Scientist: What is the target, and where does the binder sit?

Colleague: It is a bacterial tRNA-specific adenosine deaminase. The site centres on a strand late in the sequence, with neighbouring loops, helices and the N-terminus.

Scientist: The target sequence is: MTHFMRLALQQAVQAAELGEIPVGALVVHQGKVIAQAHNQCVSHHNVSHHAEILALAQAGQVQQNYRLNDCDLYVTLEPCTMCASAILQARIRRLIFAAPEPKTGAAGSVLNLFAMKNWNAHTAVLGGVLAQESRQLLQNFFQARR

The starting 69-residue minibinder is: HRHHLSPDERRDRARYMEEKIADYEELGREQGMSPEYYALIEQMRQVVPEDDERFQALALQINRMLAAQ

Here is the predicted structure of the unmutated complex.
Amino acid sequence: MTHFMRLALQQAVQAAELGEIPVGALVVHQGKVIAQAHNQCVSHHNVSHHAEILALAQAGQVQQNYRLNDCDLYVTLEPCTMCASAILQARIRRLIFAAPEPKTGAAGSVLNLFAMKNWNAHTAVLGGVLAQESRQLLQNFFQARR
Amino acid sequence: HRHHLSPDERRDRARYMEEKIADYEELGREQGMSPEYYALIEQMRQVVPEDDERFQALALQINRMLAAQ
């Protein structure tokens, strides 16, 4: 698991180099990376172009299916409500995230969409994987831009 | 409150719980976690499939330990 999170962190570094909030995401299917993306809200002028949304869209094209039942999503930051809903709609098997997001996090910080019993999808959530590395990258990004 | 589960639902939930426990064991090895971390995993093993609330509460504790590492 930490190997794939390090690859997601490399995507987050690329986002920072472009002046984007340093969030990276990976989709893994049967031990293979099938999608990788980073935050591009600024570059794409699009509020929904979070790392998770772009990675899910890429994976859907690769799989020729928007349902990604046997896929794992790695993301360097706890998803917000928009991305959490997309992850549930995609039927992702496991969400693995690094840093908690205390202000907007929808996987245990502000609320937990994955614990709602009215969903037919059952996404397993594992948080805190390489959290300190992700937190440091986010802190460095925001401090450099004060 | 526990939910009544059909035999198929109970089997599916038990499989989900077993897989999640195995994932936490793998993370514990990868990140060199403490005996306290593994003690929480042992508590997870004892949770019945009908008691999702207790299982998820233990999962949150484990996630917080991982994040603090």
């Amino acid at each position: 698991m930490t190997h794939f999170m390090r690859l997601a962190l490399q995507q987050a570094v690329q986002a920072a180099e472009l002046g984007e909030i340093p969030v990276g995401a990976l989709v893994v299917h049967q031990g293979k990376v099938i999608a990788q993306a980073h935050n591009q809200c600024v570059s794409h002028h699009n509020v929904s172009h979070h790392a998770e949304i772009l990675a899910l869209a890429q994976a859907g094209q690769v799989q020729q299916n928007y349902r990604l039942n046997d896929c794992d999503l790695y993301v360097t930051l706890e998803p917000c409500t928009m991305c959490a809903s997309a992850i549930l709609q995609a039927r992702i098997r496991r969400l693995i995230f690094a840093a908690p997001e205390p202000k907007t996090g929808a996987a245990g910080s502000v609320l937990n969409l994955f614990a709602m019993k009215n969903w037919n999808a059952h996404t397993a959530v594992l948080g805190g994987v390489l959290a300190q590395e992700s937190r440091q990258l986010l802190q460095n990004f925001f401090q450099a831009r004060r | 409150h526990r939910h009544h589960l059909s035999p198929d639902e109970r089997r599916d939930r038990a499989r989900y719980m077993e897989e999640k426990i195995a994932d936490y064991e793998e993370l514990g090895r990868e990140q060199g976690m403490s005996p306290e971390y593994y003690a929480l995993i042992e508590q997870m093993r004892q949770v019945v499939p009908e008691d999702d609330e207790r299982f998820q509460a233990l999962a949150l504790q484990i996630n917080r330990m991982l994040a603090a590492q």

How should I read the outcomes?

Colleague: All structures and effects here are computed predictions, and real binding may differ. Edits always refer to the binder, and each variant is compared with the baseline, the best design so far.

Scientist: Neither V48, in a binder loop, nor L60, in helix 3, keeps contact with the target. Is V48P+L60Q worth pursuing?

Colleague: Yes, it is predicted to bind better and becomes the baseline. Binder Q60 grazes target A107, G108 and N112, while P48 stays clear. Glutamine may suit that loop's polar groups, and proline may stiffen the binder, but their effects cannot be separated.

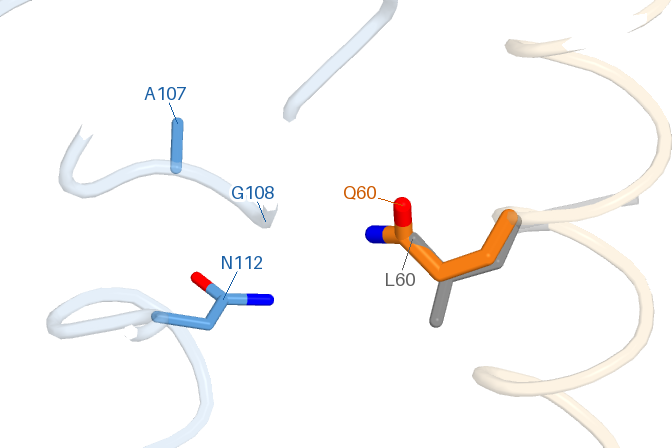
L60Q beside target A107, G108 and N112, with the old side chain gray, the new one orange and target residues blue. These views use one predicted model apiece and draw its polar contacts as dashes; only those that persist from model to model count as bonds in the text.

Scientist: In R2E+K20Y+M65L, only K20 starts with a steady contact, a hydrogen bond from helix 1 to target V125's backbone. Is this tolerated without losing affinity?

Colleague: Yes, predicted affinity even improves, so these edits stay. Binder Y20 keeps that bond and lies against target A124 and V125. Binder Y24 and Q60 gain hydrogen bonds to the backbones of target V125 and A107, respectively. The ring plausibly helps by covering the strand, though the other edits may contribute.

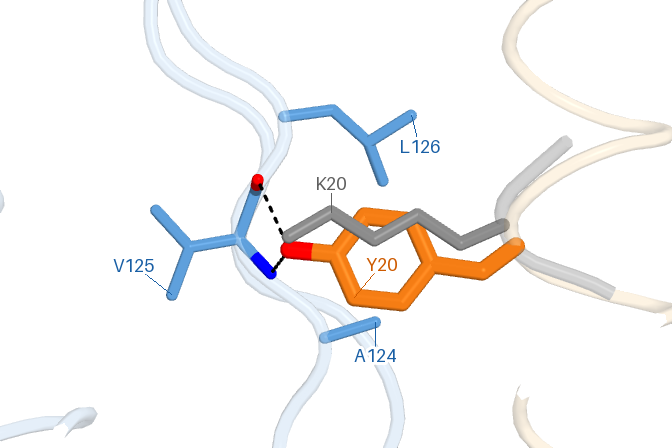
K20Y beside target A124, V125 and L126.

Scientist: Binder E19 in helix 1 and D52 in helix 3 have no lasting target contacts. How does E19R+D52Y affect the favourability of binding?

Colleague: It is predicted to stay about the same, so the baseline stands. Binder Y16 gains hydrogen bonds to the backbones of target T123 and A124, but the new arginine approaches target R93, where repulsion might offset them.

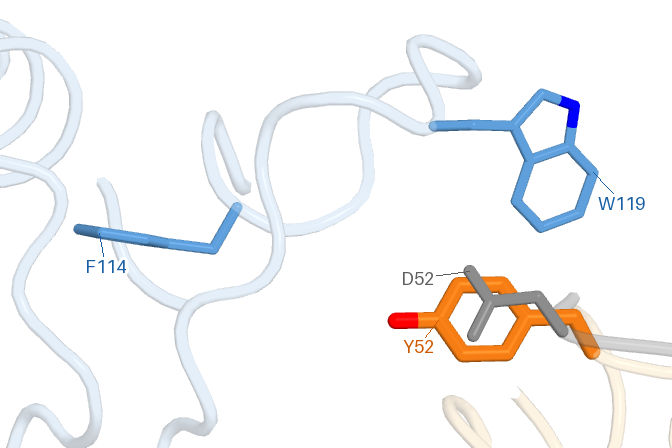
D52Y with target F114 and W119.

Scientist: What is the impact of E19R+D52Y+I62L on binding strength? Binder I62, in helix 3, is also off the interface.

Colleague: Predicted strength increases, and all three edits carry forward. None makes steady target contact, though binder Y16 gains a hydrogen bond to target A124's backbone. Only I62L distinguishes this from the previous variant, so it appears decisive in this combination, perhaps through packing within the binder.

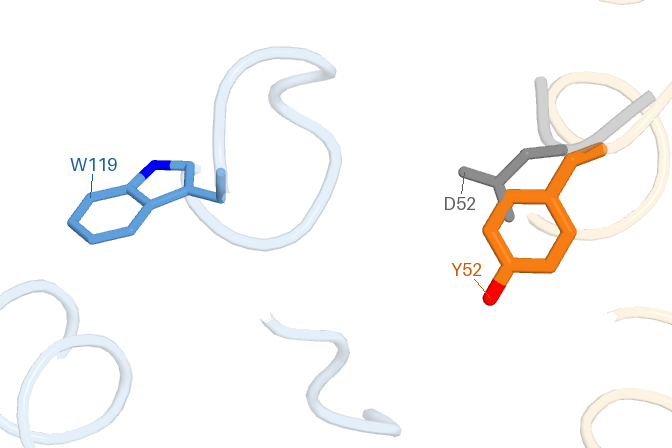
D52Y with target W119.

Scientist: Binder H1 brushes target K117, D23 touches target M1 and forms a salt bridge with target R94, and Q60 bonds to target A107. Is H1Q+D23F+Q60N worth pursuing?

Colleague: No, it is predicted to bind far worse, with no reliable placement on the target. Phenylalanine cannot keep the salt bridge, and the shorter asparagine may not reach the loop.

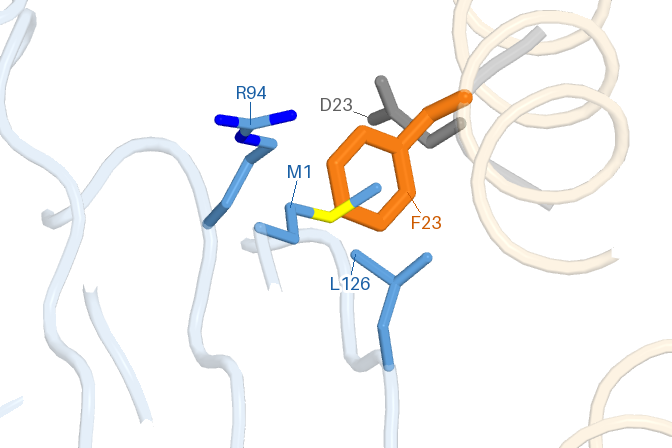
D23F overlaid on the baseline pose, with target M1, R94 and L126.

Scientist: In helix 3, binder N63 rests against target L126 and G127, hydrogen-bonding to the latter's backbone. Binder A67 touches target P100, and its backbone bonds to target R135. Is D23F+N63V+A67S tolerated?

Colleague: No, much of the predicted affinity is lost, and the arrangement is uncertain. Neither phenylalanine nor valine can make its predecessor's polar side-chain contact, which may explain it.

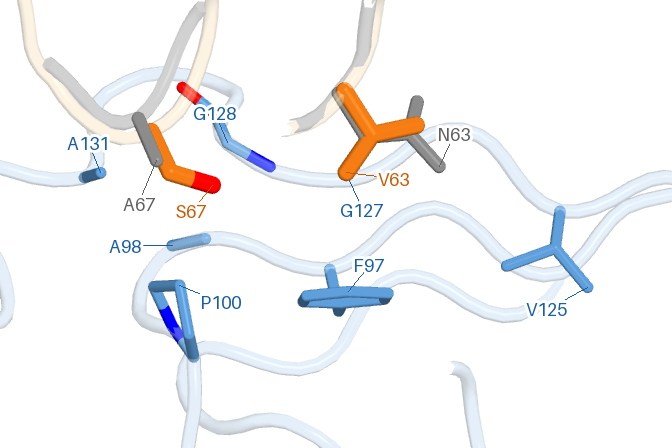
N63V+A67S overlaid on the baseline pose, near target P100, G127 and G128.

Scientist: Along helix 1, Y16 contacts target H122 and A124, E26 bonds to target M1's backbone, and L27 nestles against target M1, L126 and V129. How does Y16Q+E26F+L27K affect favourability?

Colleague: It drops sharply in the prediction, and no dependable complex emerges. Lysine among those hydrophobic side chains is probably costly, although losing the tyrosine ring or the glutamate's bond could also matter.

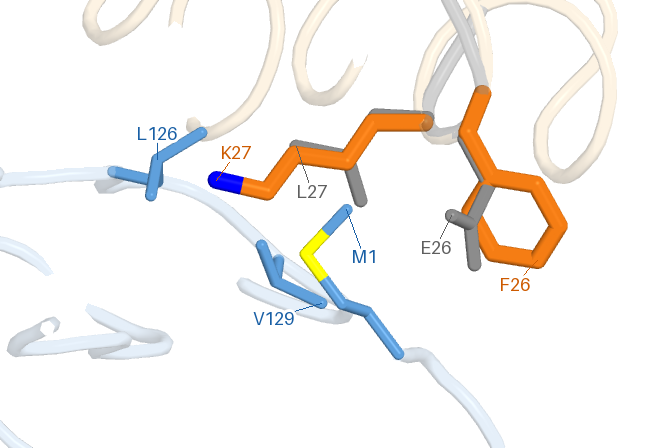
E26F+L27K overlaid on the baseline pose, with target M1, L126 and V129.

Scientist: Binder E30, in helix 1, hydrogen-bonds to target T2 and the backbone of target M1. What does D23Q+E30F+N63T, which also changes the partners of target R94 and G127, do to binding strength?

Colleague: Computed strength falls greatly, and the binder's position is unresolved. Glutamine lacks aspartate's charge, phenylalanine lacks hydrogen-bonding groups, and threonine is shorter than asparagine, so several anchors may weaken together.

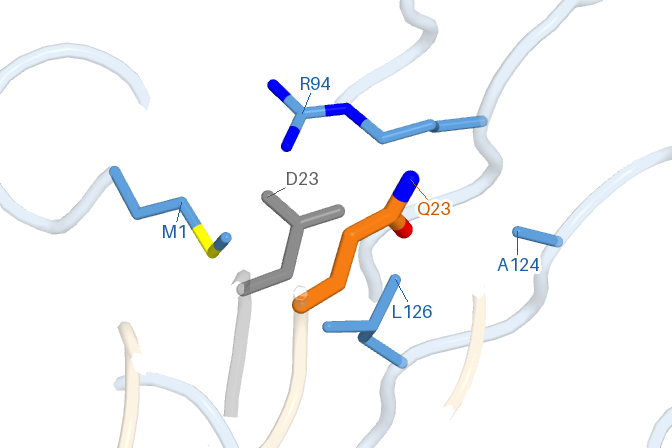
D23Q with target M1, R94, A124 and L126.

Scientist: In helix 3, Q56 touches target A115, while Q60 and N63 bond to the target backbone. Is Q56Y+Q60S+N63I worth pursuing?

Colleague: No, modelled binding is far worse. Binder Y56 meets target F114 and A115, and I63 meets target F97 and G127, but S60 only skims the loop. Both backbone bonds disappear, and helix 1 loses some packing at the target's N-terminus. The added hydrophobic contact apparently cannot compensate.

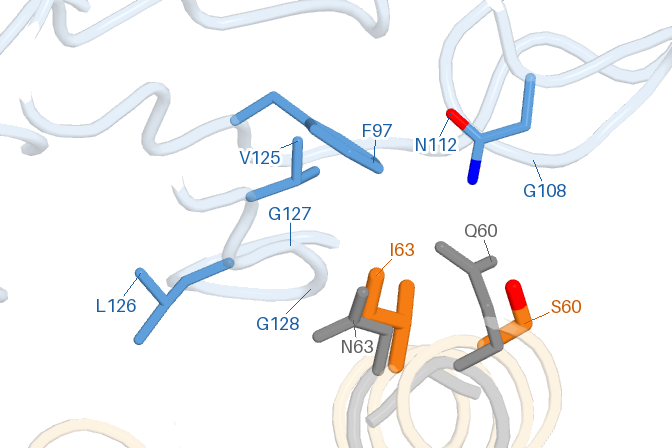
Q60S+N63I near target F97, G108, N112 and G127.

Scientist: Binder E26 and E30 hold the target's N-terminus, and L66 in helix 3 covers target G128. Is E26R+E30D+L66F tolerated?

Colleague: No, expected affinity falls steeply, with no trustworthy pose to inspect. Reversing one charge and shortening the other acid may loosen the N-terminal contacts, while phenylalanine might crowd the glycine.

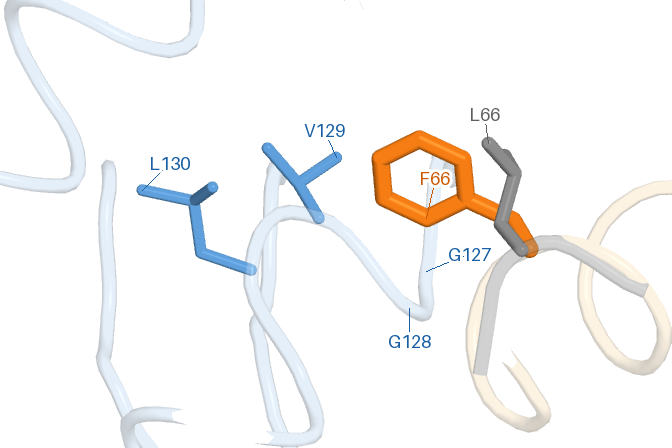
L66F overlaid on the baseline pose, with target G127, G128, V129 and L130.

Scientist: Binder Y24, Q31 and N63 bond to the backbones of target V125, L130 and G127, respectively. How does Y24M+Q31Y+N63Y affect favourability?

Colleague: It is predicted to go far down, and the binder cannot be placed with confidence. Methionine lacks the hydroxyl, and tyrosines may be too bulky to replace those amides.

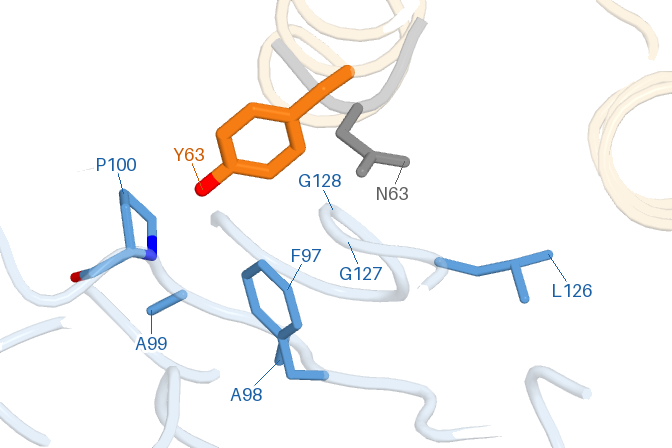
N63Y near target F97, P100, L126 and G127.

Scientist: What is the impact of E30V+N63H, changing the residues that bond to target M1, T2 and G127?

Colleague: Predicted binding strength decreases greatly. Binder H63 bonds to the backbones of target V125 and G127, yet V30 hardly reaches target T2, and binder Q31 loses its bond to target L130. Those losses may outweigh the gain, or histidine may fit less well than its contacts suggest.

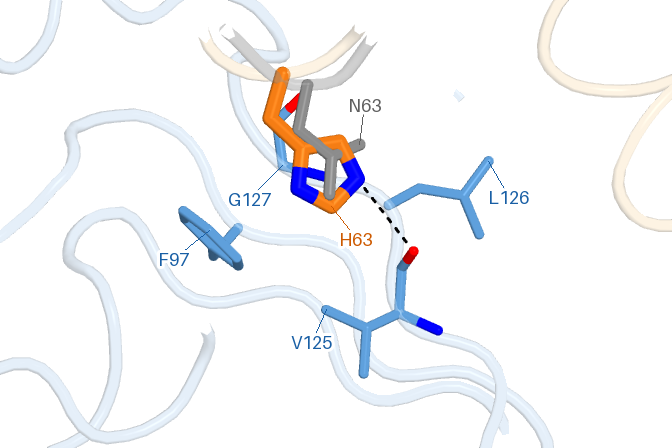
N63H with target F97, V125, L126 and G127.

Scientist: Binder N63, L66 and A67 sit against target G127, G128 and P100, respectively. Is N63S+L66K+A67L worth pursuing?

Colleague: No, it is expected to bind far worse, and its docking is unclear. Helix 3 may lie too close to the target to accept a new charge and extra bulk.

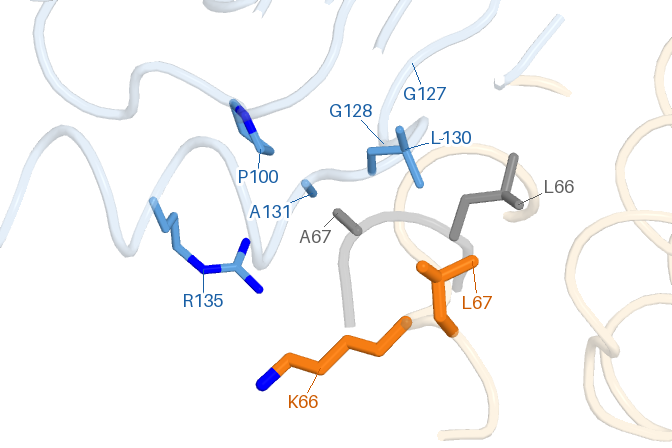
L66K+A67L overlaid on the baseline pose, near target P100, G128 and R135.

Scientist: Binder E30 and Q31 bond to the target's N-terminus and L130, while binder E53 lightly touches target K117. Is E30S+Q31L+E53Q tolerated?

Colleague: No, predicted affinity is lost, though less severely than in the previous variant. Binder L31 leans on target T2, which the serine only grazes, and Q53 settles against target K117. The missing hydrogen bonds from binder positions 30 and 31 are a likely cause.

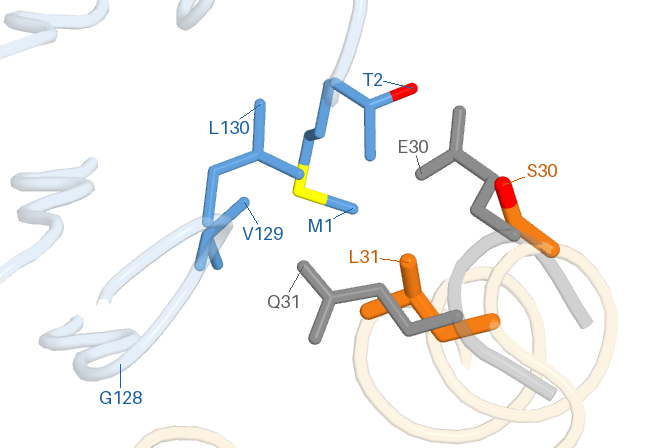
E30S+Q31L near target M1, T2 and L130.

Scientist: How does E30D+L66K+A67M affect favourability? The old residues contact the target's N-terminus, G128 and P100, respectively.

Colleague: Computed favourability drops a long way, leaving no credible binding geometry. Aspartate may fall short, lysine puts a charge where leucine lay, and methionine may overfill alanine's space.

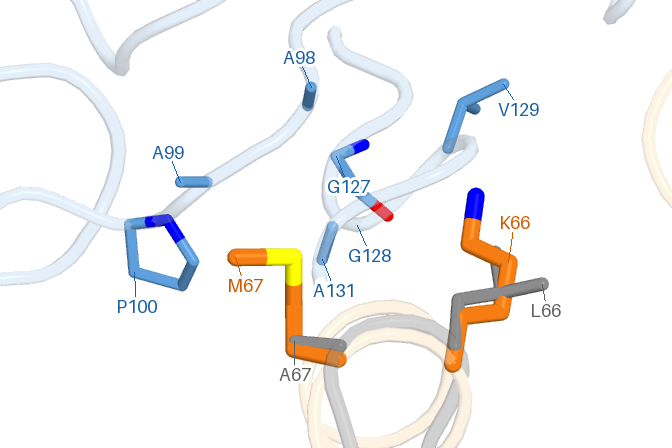
L66K+A67M overlaid on the baseline pose, near target P100, G128 and A131.

Scientist: E30Q+N63S replaces the partners of the target's N-terminus and G127 with other polar residues. What happens to binding strength?

Colleague: It is predicted to decrease greatly. Binder Q30 still bonds to target T2, and S63 to target G127, but the bond from position 30 to target M1 goes, as does binder Q60's to target A107. Charge and reach may matter, though these contacts hardly explain so large a drop.

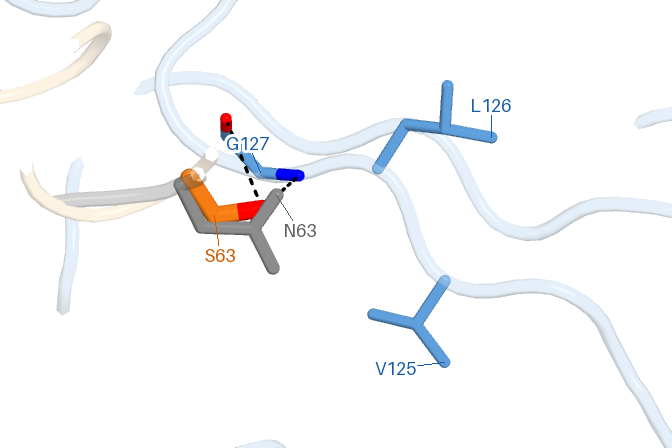
N63S with target V125, L126 and G127.

Scientist: Which design is best overall?

Colleague: The one combining V48P+L60Q, R2E+K20Y+M65L and E19R+D52Y+I62L. It is predicted to bind far better than the start, with a confidently modelled interface.

Its sequence is: HEHHLSPDERRDRARYMERYIADYEELGREQGMSPEYYALIEQMRQVPPEDYERFQALAQQLNRLLAAQ

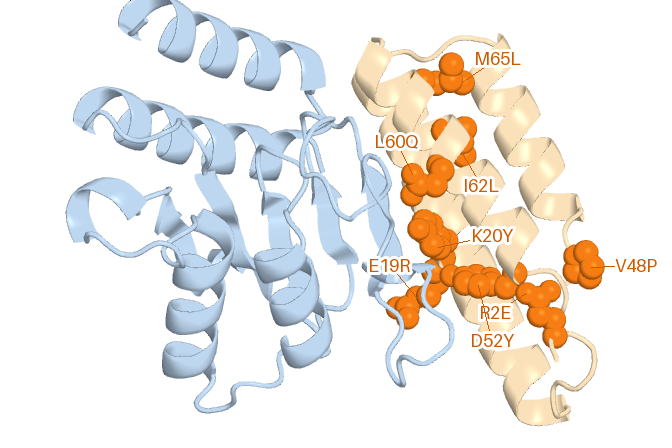
The final complex, with the target pale blue, the binder pale orange and side chains that differ from the start as orange spheres.

Scientist: So what does this target want from a binder?

Colleague: The predictions favour hydrogen bonds to its exposed backbone, with hydrophobic packing alongside. Binder tyrosines at 16, 20 and 24 engage the strand at target A124 to L126, and the amides of binder Q31, Q60 and N63 reach target L130, A107 and G127. They also favour acids on helix 1: D23 opposite target R94, and E26 and E30 at the target's N-terminus. Binder L27 and L66 supply nonpolar contact, with a small A67 against target P100. Positions off the interface, such as binder 62, can matter too.

Scientist: And what should a designer avoid?

Colleague: The predictions disfavour trading those polar anchors for hydrophobic groups, putting lysine in place of the interface leucines, or enlarging binder A67. Every variant changing binder E30 or N63 fares worse, even with similar chemistry. Those edits always come with others, however, so each position's individual importance remains an inference.